Student: The target is an Activator of Hsp90 ATPase homologue 1/2-like C-terminal domain-containing protein from Actinomycetota.

Target sequence: MDVTQPIRAKVTVPTDPERAFELFTNKMGTWWPVESYSRAVSEFEHEDVEVAELVFQARMGGSILERMTDGRVLPWAEVIAWQPPQRVVLSWRPHSLPEPPTELEVTFAARAGATSVELEHRGWERLSDEFRANLHEIYARGWPFTLRCFAEAGRDVASS

Starting minibinder: EEEREELRRRKRRLYEFFRIRMIFALRFFDDEEVEELRRLYRRLSGGSDDFNFFNFDGFDDDDFEELYDLFQRLYRRKKQ

Computed backbone of the complex, before any changes:
């Protein structure tokens, strides 16, 4: 795969778009696999810290924030388009690398008693040659795993 | 046999995310520490001196164990 091409991933959840959107955004902390994907695990592995809380400030200009057990609060992303319950776009930079942010678009489309949730991660051409291929590979593998966690949470919500 | 399979699954999950850890390790470690990692990478990869330091194609579980052990030793040394 060309490492400048957008990464796309898709799941279907058996909820309406309003619930799916709320689960993905405001309730992200209930399903995101922080033990696999977080700044504590990747950037601060050498320290004795864990993720204490993941907060999605569900509004235009809001941030996704990782609070660690030592009190540090570190950003992952900022909301740059906010169209609930159909669409959110994030300026995505969950690290301290000297690289510009990428873009993560998530859309929620109603389908006969369910919601199709599609993710597109783009802007790879903005990154330096030093980091582009490795970050692209990380997310190409990581988004399917992460969306499975989301879909599992979506099924749990539907059965409540 | 189930315990052996579970250990392999845990190791695979750990190694799938090793690439992102290397990104941050290279920013954290000094030149001598990076050179230790580079020498080990060259040995395990059959002589590669590729700047794509994170290409782990062909590495087996023992190779990743060696990388992880060096990684942890360097972290411990640096904290002192």
């Amino acid at each position: 795969m060309d490492v400048t091409q957008p990464i796309r991933a898709k799941v279907t959840v058996p909820t309406d778009p309003e619930r799916a959107f709320e689960l993905f955004t405001n309730k992200m902390g209930t399903w995101w696999p922080v033990e696999s994907y977080s700044r504590a695990v990747s950037e601060f592995e050498h320290e004795d810290v864990e993720v204490a809380e993941l907060v999605f400030q569900a509004r235009m200009g809001g941030s996704i924030l990782e609070r660690m057990t030592d009190g540090r609060v570190l950003p992952w992303a900022e909301v740059i388009a906010w169209q609930p319950p159909q669409r959110v776009v994030l300026s995505w930079r969950p690290h301290s690398l000297p690289e510009p942010p990428t873009e993560l678009e998530v859309t929620f489309a109603a389908r006969a008693g369910a919601t199709s949730v599609e993710l597109e991660h783009r802007g790879w051409e903005r990154l330096s040659d030093e980091f582009r291929a490795n970050l692209h590979e990380i997310y190409a593998r990581g988004w399917p795993f992460t969306l499975r966690c989301f879909a599992e949470a979506g099924r749990d919500v539907a059965s409540s | 046999e189930e315990e052996r399979e579970e250990l392999r699954r845990r190791k695979r999950r750990l190694y799938e995310f090793f690439r992102i850890r290397m990104i941050f390790a290279l920013r954290f470690f000094d030149d001598e520490e990076v050179e230790e990692l580079r020498r080990l990478y060259r040995r395990l990869s059959g002589g590669s001196d590729d700047f794509n330091f994170f290409n782990f194609d062909g590495f087996d579980d023992d190779d990743f164990e060696e990388l992880y052990d060096l990684f942890q030793r360097l972290y411990r040394r640096k904290k002192q």

Tutor: Every structure and outcome here is a computed prediction, not a measurement.

Student: What does the first step, Ile20Met, Ile23Leu and Lys79Gln in the binder, do?

Tutor: It comes out behind the start in the prediction. Neither design docks with confidence, so contacts cannot say why. The start remains the reference, the best design so far.

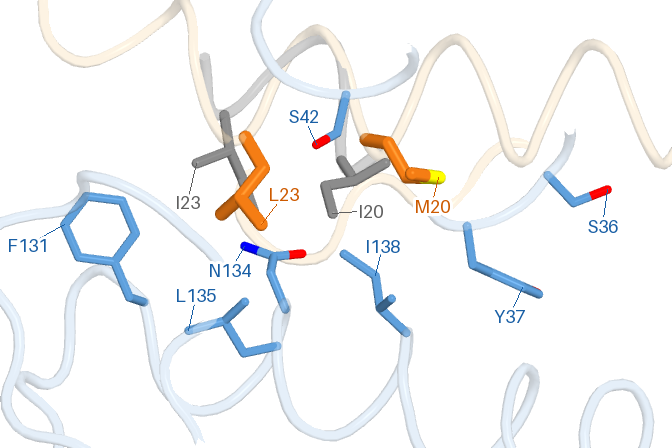
Ile20Met and Ile23Leu near target Tyr37, Phe131 and Ile138, with old side chains gray, new ones orange and target residues blue. Dashes in these pictures mark polar contacts in a single prediction; the discussion ignores those that don't recur across predictions.

Student: What about Phe24Leu, Arg27Tyr, Tyr68Leu and Tyr75Phe?

Tutor: The prediction puts them behind. These mutations span the first and third helices, and the binder's placement stays uncertain.

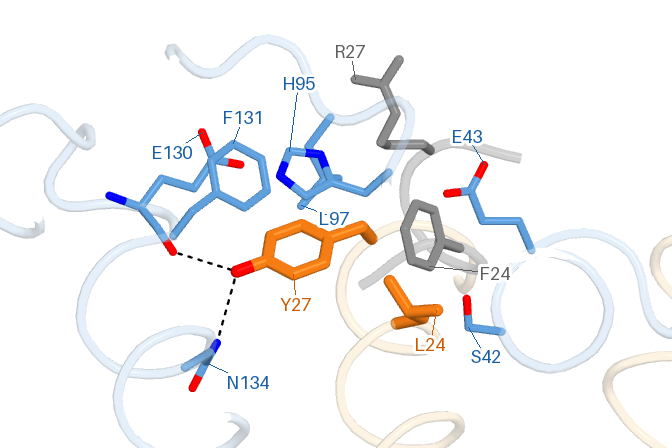
Phe24Leu and Arg27Tyr near target Glu43, Leu97 and Phe131.

Student: And Glu16Gly, Arg19Lys, Ile23Met and Phe24Gln, all in the first helix?

Tutor: Behind as well. Glycine tends to loosen a helix, but there is no reliable complex to support that explanation.

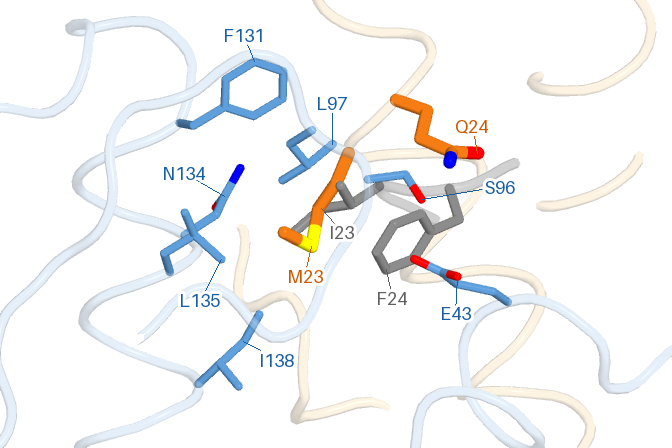
Ile23Met and Phe24Gln near target Glu43, Leu97 and Phe131.

Student: How do Glu16Asp, Phe54His, Tyr68His and Tyr75Asp fare?

Tutor: They fall behind. Three aromatic side chains become more polar, and no dependable binding mode appears.

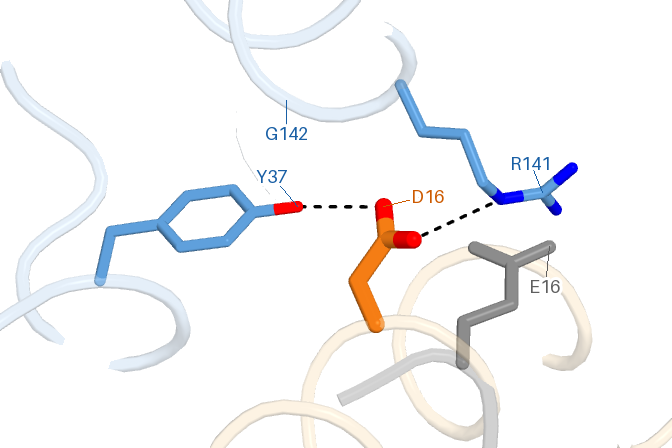
Glu16Asp near target Tyr37, Arg141 and Gly142.

Student: Suppose we take Phe17Leu, Arg21Asp, Arg27Leu and Gln72Y's tyrosine, that is, Gln72Tyr?

Tutor: That step also comes out behind. The first helix loses two positive charges, and the docking remains unresolved.

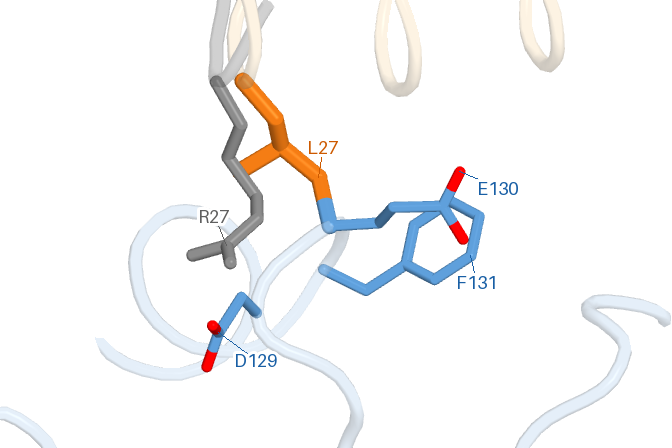
Arg27Leu near target Asp129, Glu130 and Phe131, with the old binder laid onto the new pose.

Student: What of Glu16Gln, Phe17Leu, Phe24Leu and Phe54Leu?

Tutor: The reference stays ahead. Trading three rings for leucines and removing a charge yields no trustworthy contacts.

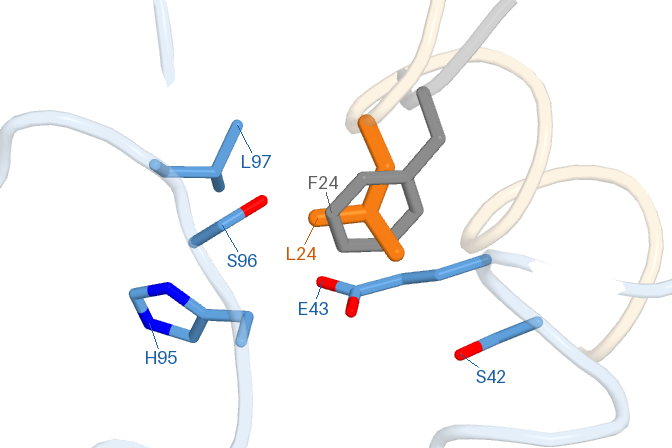
Phe24Leu near target Ser42, Glu43, His95 and Leu97.

Student: And Arg12Asp with Arg13Ile?

Tutor: The pair lands behind, without a settled interface to explain it. We keep the starting sequence.

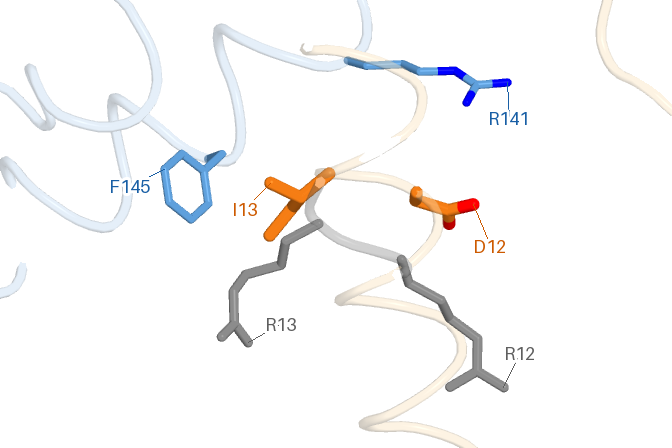
Arg12Asp and Arg13Ile near target Arg141 and Phe145.

Student: What happens with Arg19Leu, Arg27Gln and Phe53His?

Tutor: They come out far ahead in the prediction and form the new reference. The binder now has a credible position. Its Leu19 lies against target Asn134, Glu137 and Ile138, its Gln27 against Leu97 and Phe131, and its loop residue His53 against Ala133. Uncharged side chains plausibly suit these partly hydrophobic patches better than arginines, though no single mutation can take the credit.

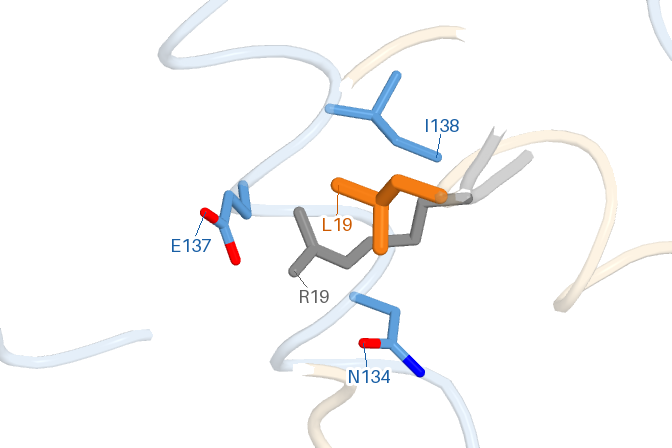
Arg19Leu near target Asn134, Glu137 and Ile138.

Student: From there, how about Tyr15Asp, Leu19Thr and Tyr75Ser?

Tutor: That comes out far behind. Binder Asp15 forms a salt bridge with target Arg141, where the tyrosine used to rest. But the shorter Thr19 no longer reaches target Glu137, and Ser75 only grazes target His46. Binder Arg21 also lets go of target Val41. The new charge pair apparently cannot repay the lost packing.

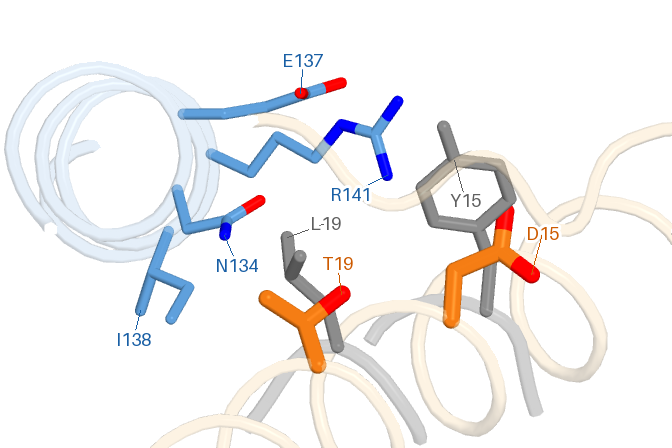
Leu19Thr and Tyr15Asp near target Asn134, Glu137, Ile138 and Arg141.

Student: What about moving hydroxyls, with Tyr15Phe and Phe24Tyr?

Tutor: The prediction leaves this far behind, and the binder shifts. Its Phe15 loses steady contact with target Arg141. Its Tyr24 leaves target Ser42, Glu43 and His95, keeping Leu97 and meeting Pro98 and Phe131. Binder Glu16 also loses its hydrogen bond to target Tyr37. Either mutation could be driving the shift.

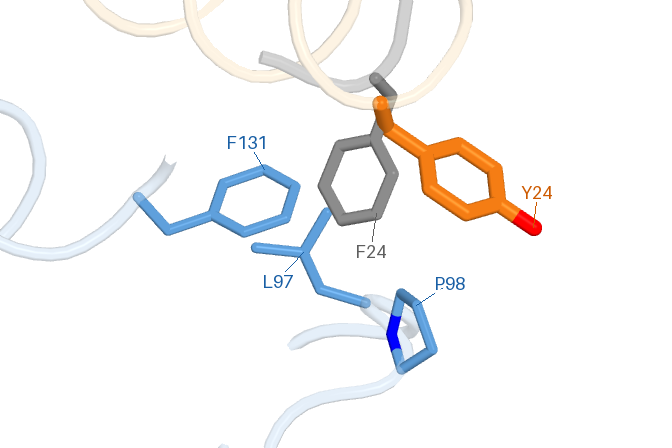
Phe24Tyr near target Leu97, Pro98 and Phe131, with the old binder laid onto the new pose.

Student: And Leu19His, Phe24Gln, Gln27Leu and Asn52Phe?

Tutor: Far behind, and the docking becomes uncertain again. All four positions touched the target, including binder Asn52, whose backbone hydrogen-bonded to target Asn134. Making positions 19 and 24 polar may spoil their packing, but the effects cannot be separated.

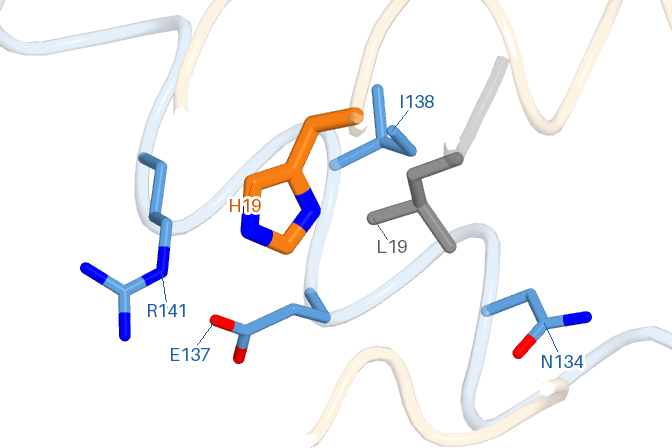
Leu19His near target Asn134, Glu137, Ile138 and Arg141.

Student: What do Arg12Asp, Glu16Pro, Ile23Leu and Lys79Gln do?

Tutor: They come out ahead and are carried forward. Binder Arg12 only brushed the like-charged target Arg141, whereas Asp12 makes a salt bridge with target Arg148. Pro16 gives up glutamate's hydrogen bond to target Tyr37 but nestles among Tyr37, Ile138, Arg141 and Gly142. Proline often disrupts helices, yet its compact, nonpolar ring seems to fit here.

Binder Leu23 keeps target Leu97 and Phe131 and swaps Asn134 and Ile138 for Leu135, while position 79 still hardly meets the target. Elsewhere, binder Asp57 pairs with target Arg141, and binder Gln72 hydrogen-bonds to target Glu45.

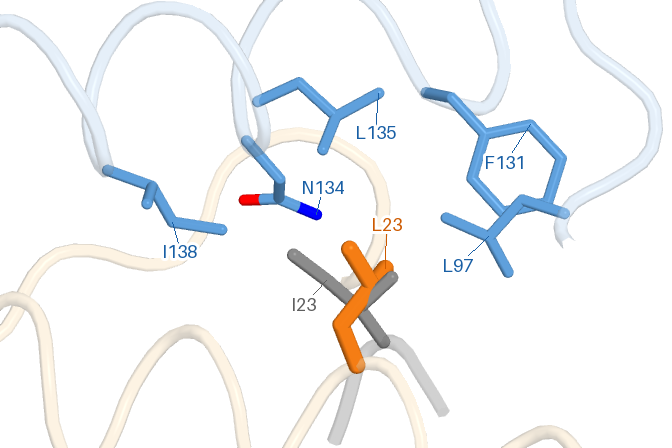
Ile23Leu near target Leu97, Phe131, Asn134, Leu135 and Ile138.

Student: How do Phe24Leu and Tyr75Asp compare with that reference?

Tutor: They trail far behind in the prediction. Binder Leu24 keeps target Glu43 and Leu97 but loses Ser42 and His95. Asp75 keeps target His46 but loses Glu45. Replacing a ring with an acid near that glutamate may be unfavorable, although the two mutations are confounded.

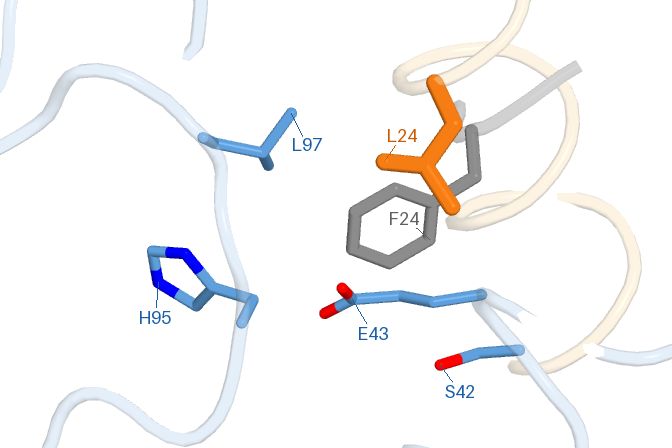
Phe24Leu near target Ser42, Glu43, His95 and Leu97.

Student: What about Arg21Val, Phe28Thr and Gln72Ala?

Tutor: This step comes out far behind. Binder Arg21 hydrogen-bonded to the target backbone at Ser36 and Val41 and lay along Ser42 and Glu45. Valine cannot donate those bonds and scarcely reaches Val41. Binder position 28 also loses target His46, and position 72 its bond to Glu45. Shortening all three probably leaves this polar edge unsupported.

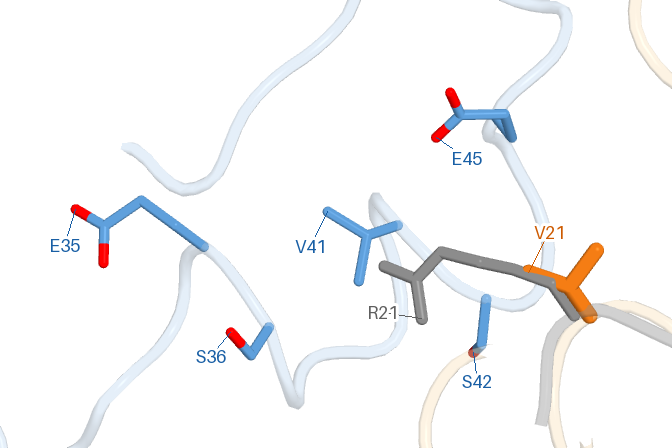
Arg21Val near target Ser36, Val41, Ser42 and Glu45.

Student: And Arg13Val, Arg21Lys and Tyr75Phe?

Tutor: They end up behind. Binder Lys21 keeps the bond to target Val41 and forms a salt bridge with Glu45, but loses Ser36. Val13 retains only target Phe145, dropping arginine's hydrogen bonds to Ser36 and Tyr37. Phe75 keeps target His46 but not Glu45. These modest losses may add up.

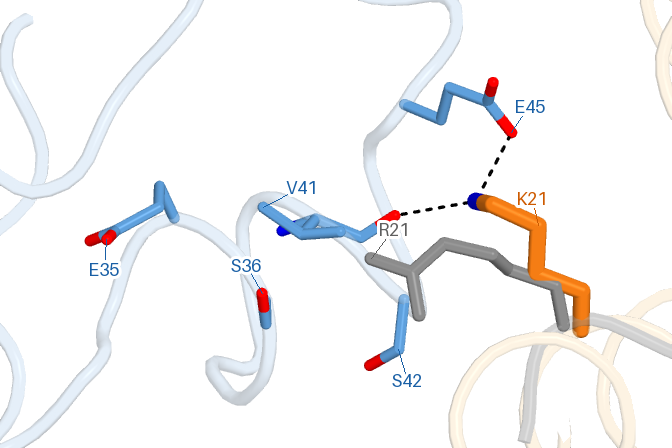
Arg21Lys near target Ser36, Val41, Ser42 and Glu45.

Student: What comes of Phe17Ala, Ile20Met, Phe24Ile and Asp50Pro?

Tutor: The prediction places them behind. Binder Met20 leaves target Tyr37 and reaches His95 and Leu135, while Ile24 keeps only Glu43 and Leu97. Binder position 17 moves from target Ser36 to Tyr37, and position 50 stays out of steady contact. Binder Phe28, Phe54 and Gln72 also lose their partners, which may outweigh methionine's added reach.

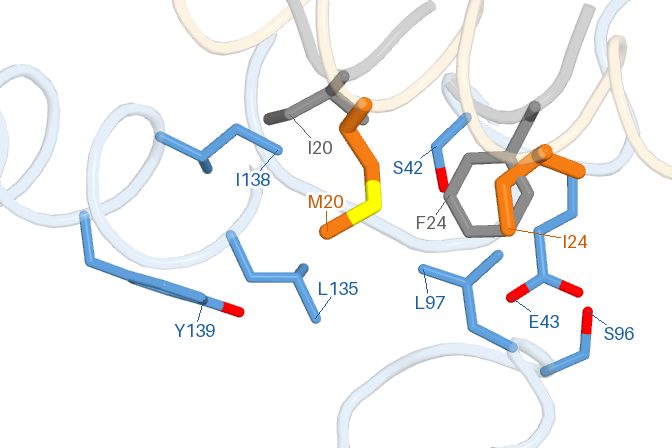
Ile20Met and Phe24Ile near target Ser42, Glu43, Leu97, Leu135 and Ile138.

Student: And Lys11Met, Ile20Met and Phe24Val?

Tutor: These come out ahead, giving a new reference. Binder Met20 touches target His95 and Ile138, Val24 touches only Glu43, and position 11 has no lasting contact before or after. Binder Asp12 gains a backbone hydrogen bond to target Tyr37, and binder Tyr68 bonds to Glu45, though Phe28 and Phe54 again lose contact.

The contacts do not clearly explain the gain. Methionine may take over space beside target His95 that the phenylalanine vacates, but a similar pairing fell behind in the previous step.

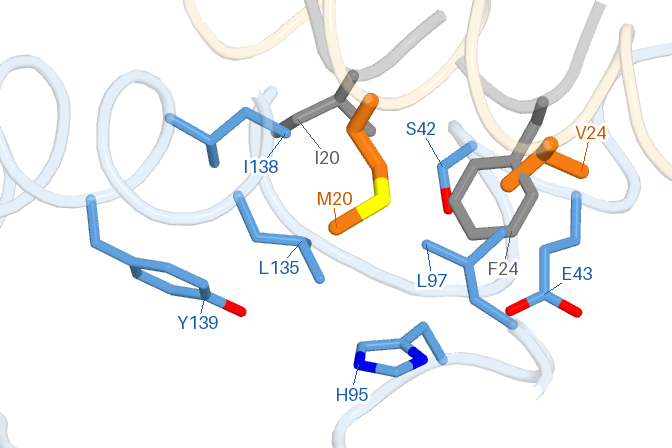
Ile20Met and Phe24Val near target Ser42, Glu43, His95 and Ile138.

Student: What about Arg13Ile and Phe17Val?

Tutor: The pair comes out ahead and is kept. Binder Ile13 stays against target Phe145, losing the backbone bond to Tyr37, and Val17 moves from target Ser36 and Val41 onto Tyr37. Both put nonpolar side chains against aromatic rings. Binder Arg9 also no longer sits close to target Arg148, which may relieve repulsion, and binder Met20, Arg21 and Leu23 gain packing.

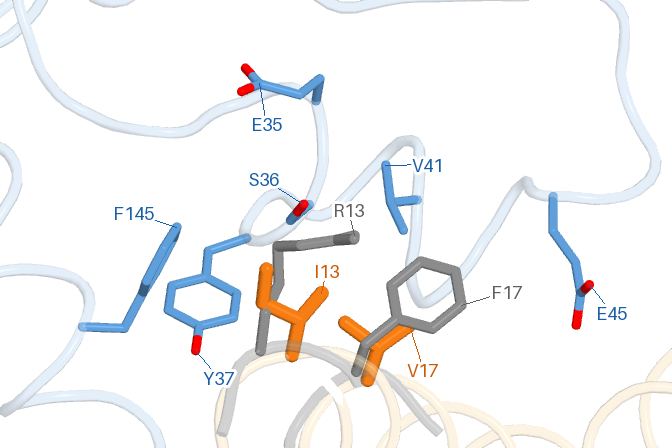
Arg13Ile and Phe17Val near target Ser36, Tyr37, Val41 and Phe145.

Student: Which design is best overall?

Tutor: That one, far ahead of the start in the prediction and with a confidently modelled interface: EEEREELRRRMDILYPVFLMRMLVALQFFDDEEVEELRRLYRRLSGGSDDFNHFNFDGFDDDDFEELYDLFQRLYRRKQQ

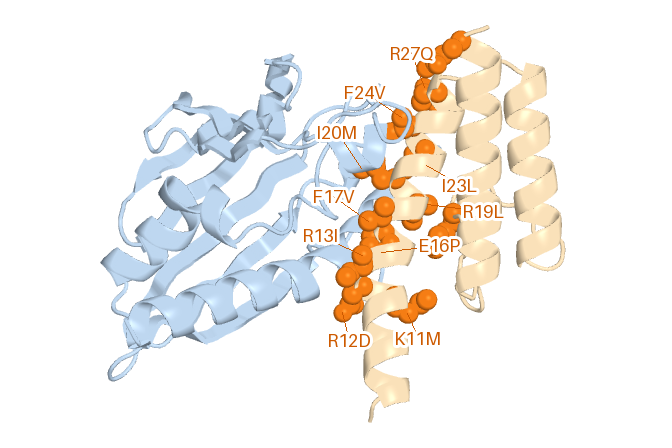
The final complex, with the target pale blue, the binder pale orange and side chains that differ from the start as orange spheres.

Student: So what does this target want from a binder?

Tutor: The predictions favor a largely nonpolar face on the binder's first helix. Ile13 meets target Phe145, Pro16 and Val17 meet Tyr37, and Leu19, Met20 and Leu23 together cover Ile138, Leu135, Phe131 and Leu97. A small Val24 beside target Glu43 and a neutral Gln27 against Phe131 complete it.

Around that face, they favor matched polar groups: binder Asp12 with target Arg148, Asp57 with Arg141, and Arg21 with Glu45 and the Val41 backbone. Binder Tyr15 rests on target Arg141, Gln72 bonds to Glu45, and Tyr75 lies on His46. The binder's loop holds target Asn134 through backbone hydrogen bonds from positions 51, 52 and 54.

They disfavor polar residues at binder position 19, shortening Arg21, and replacing Tyr15 or Tyr75. Because mutations always came in groups, these are tendencies, and context matters: Arg12Asp and Arg13Ile fell behind on the starting binder, yet both belong to the best predicted design.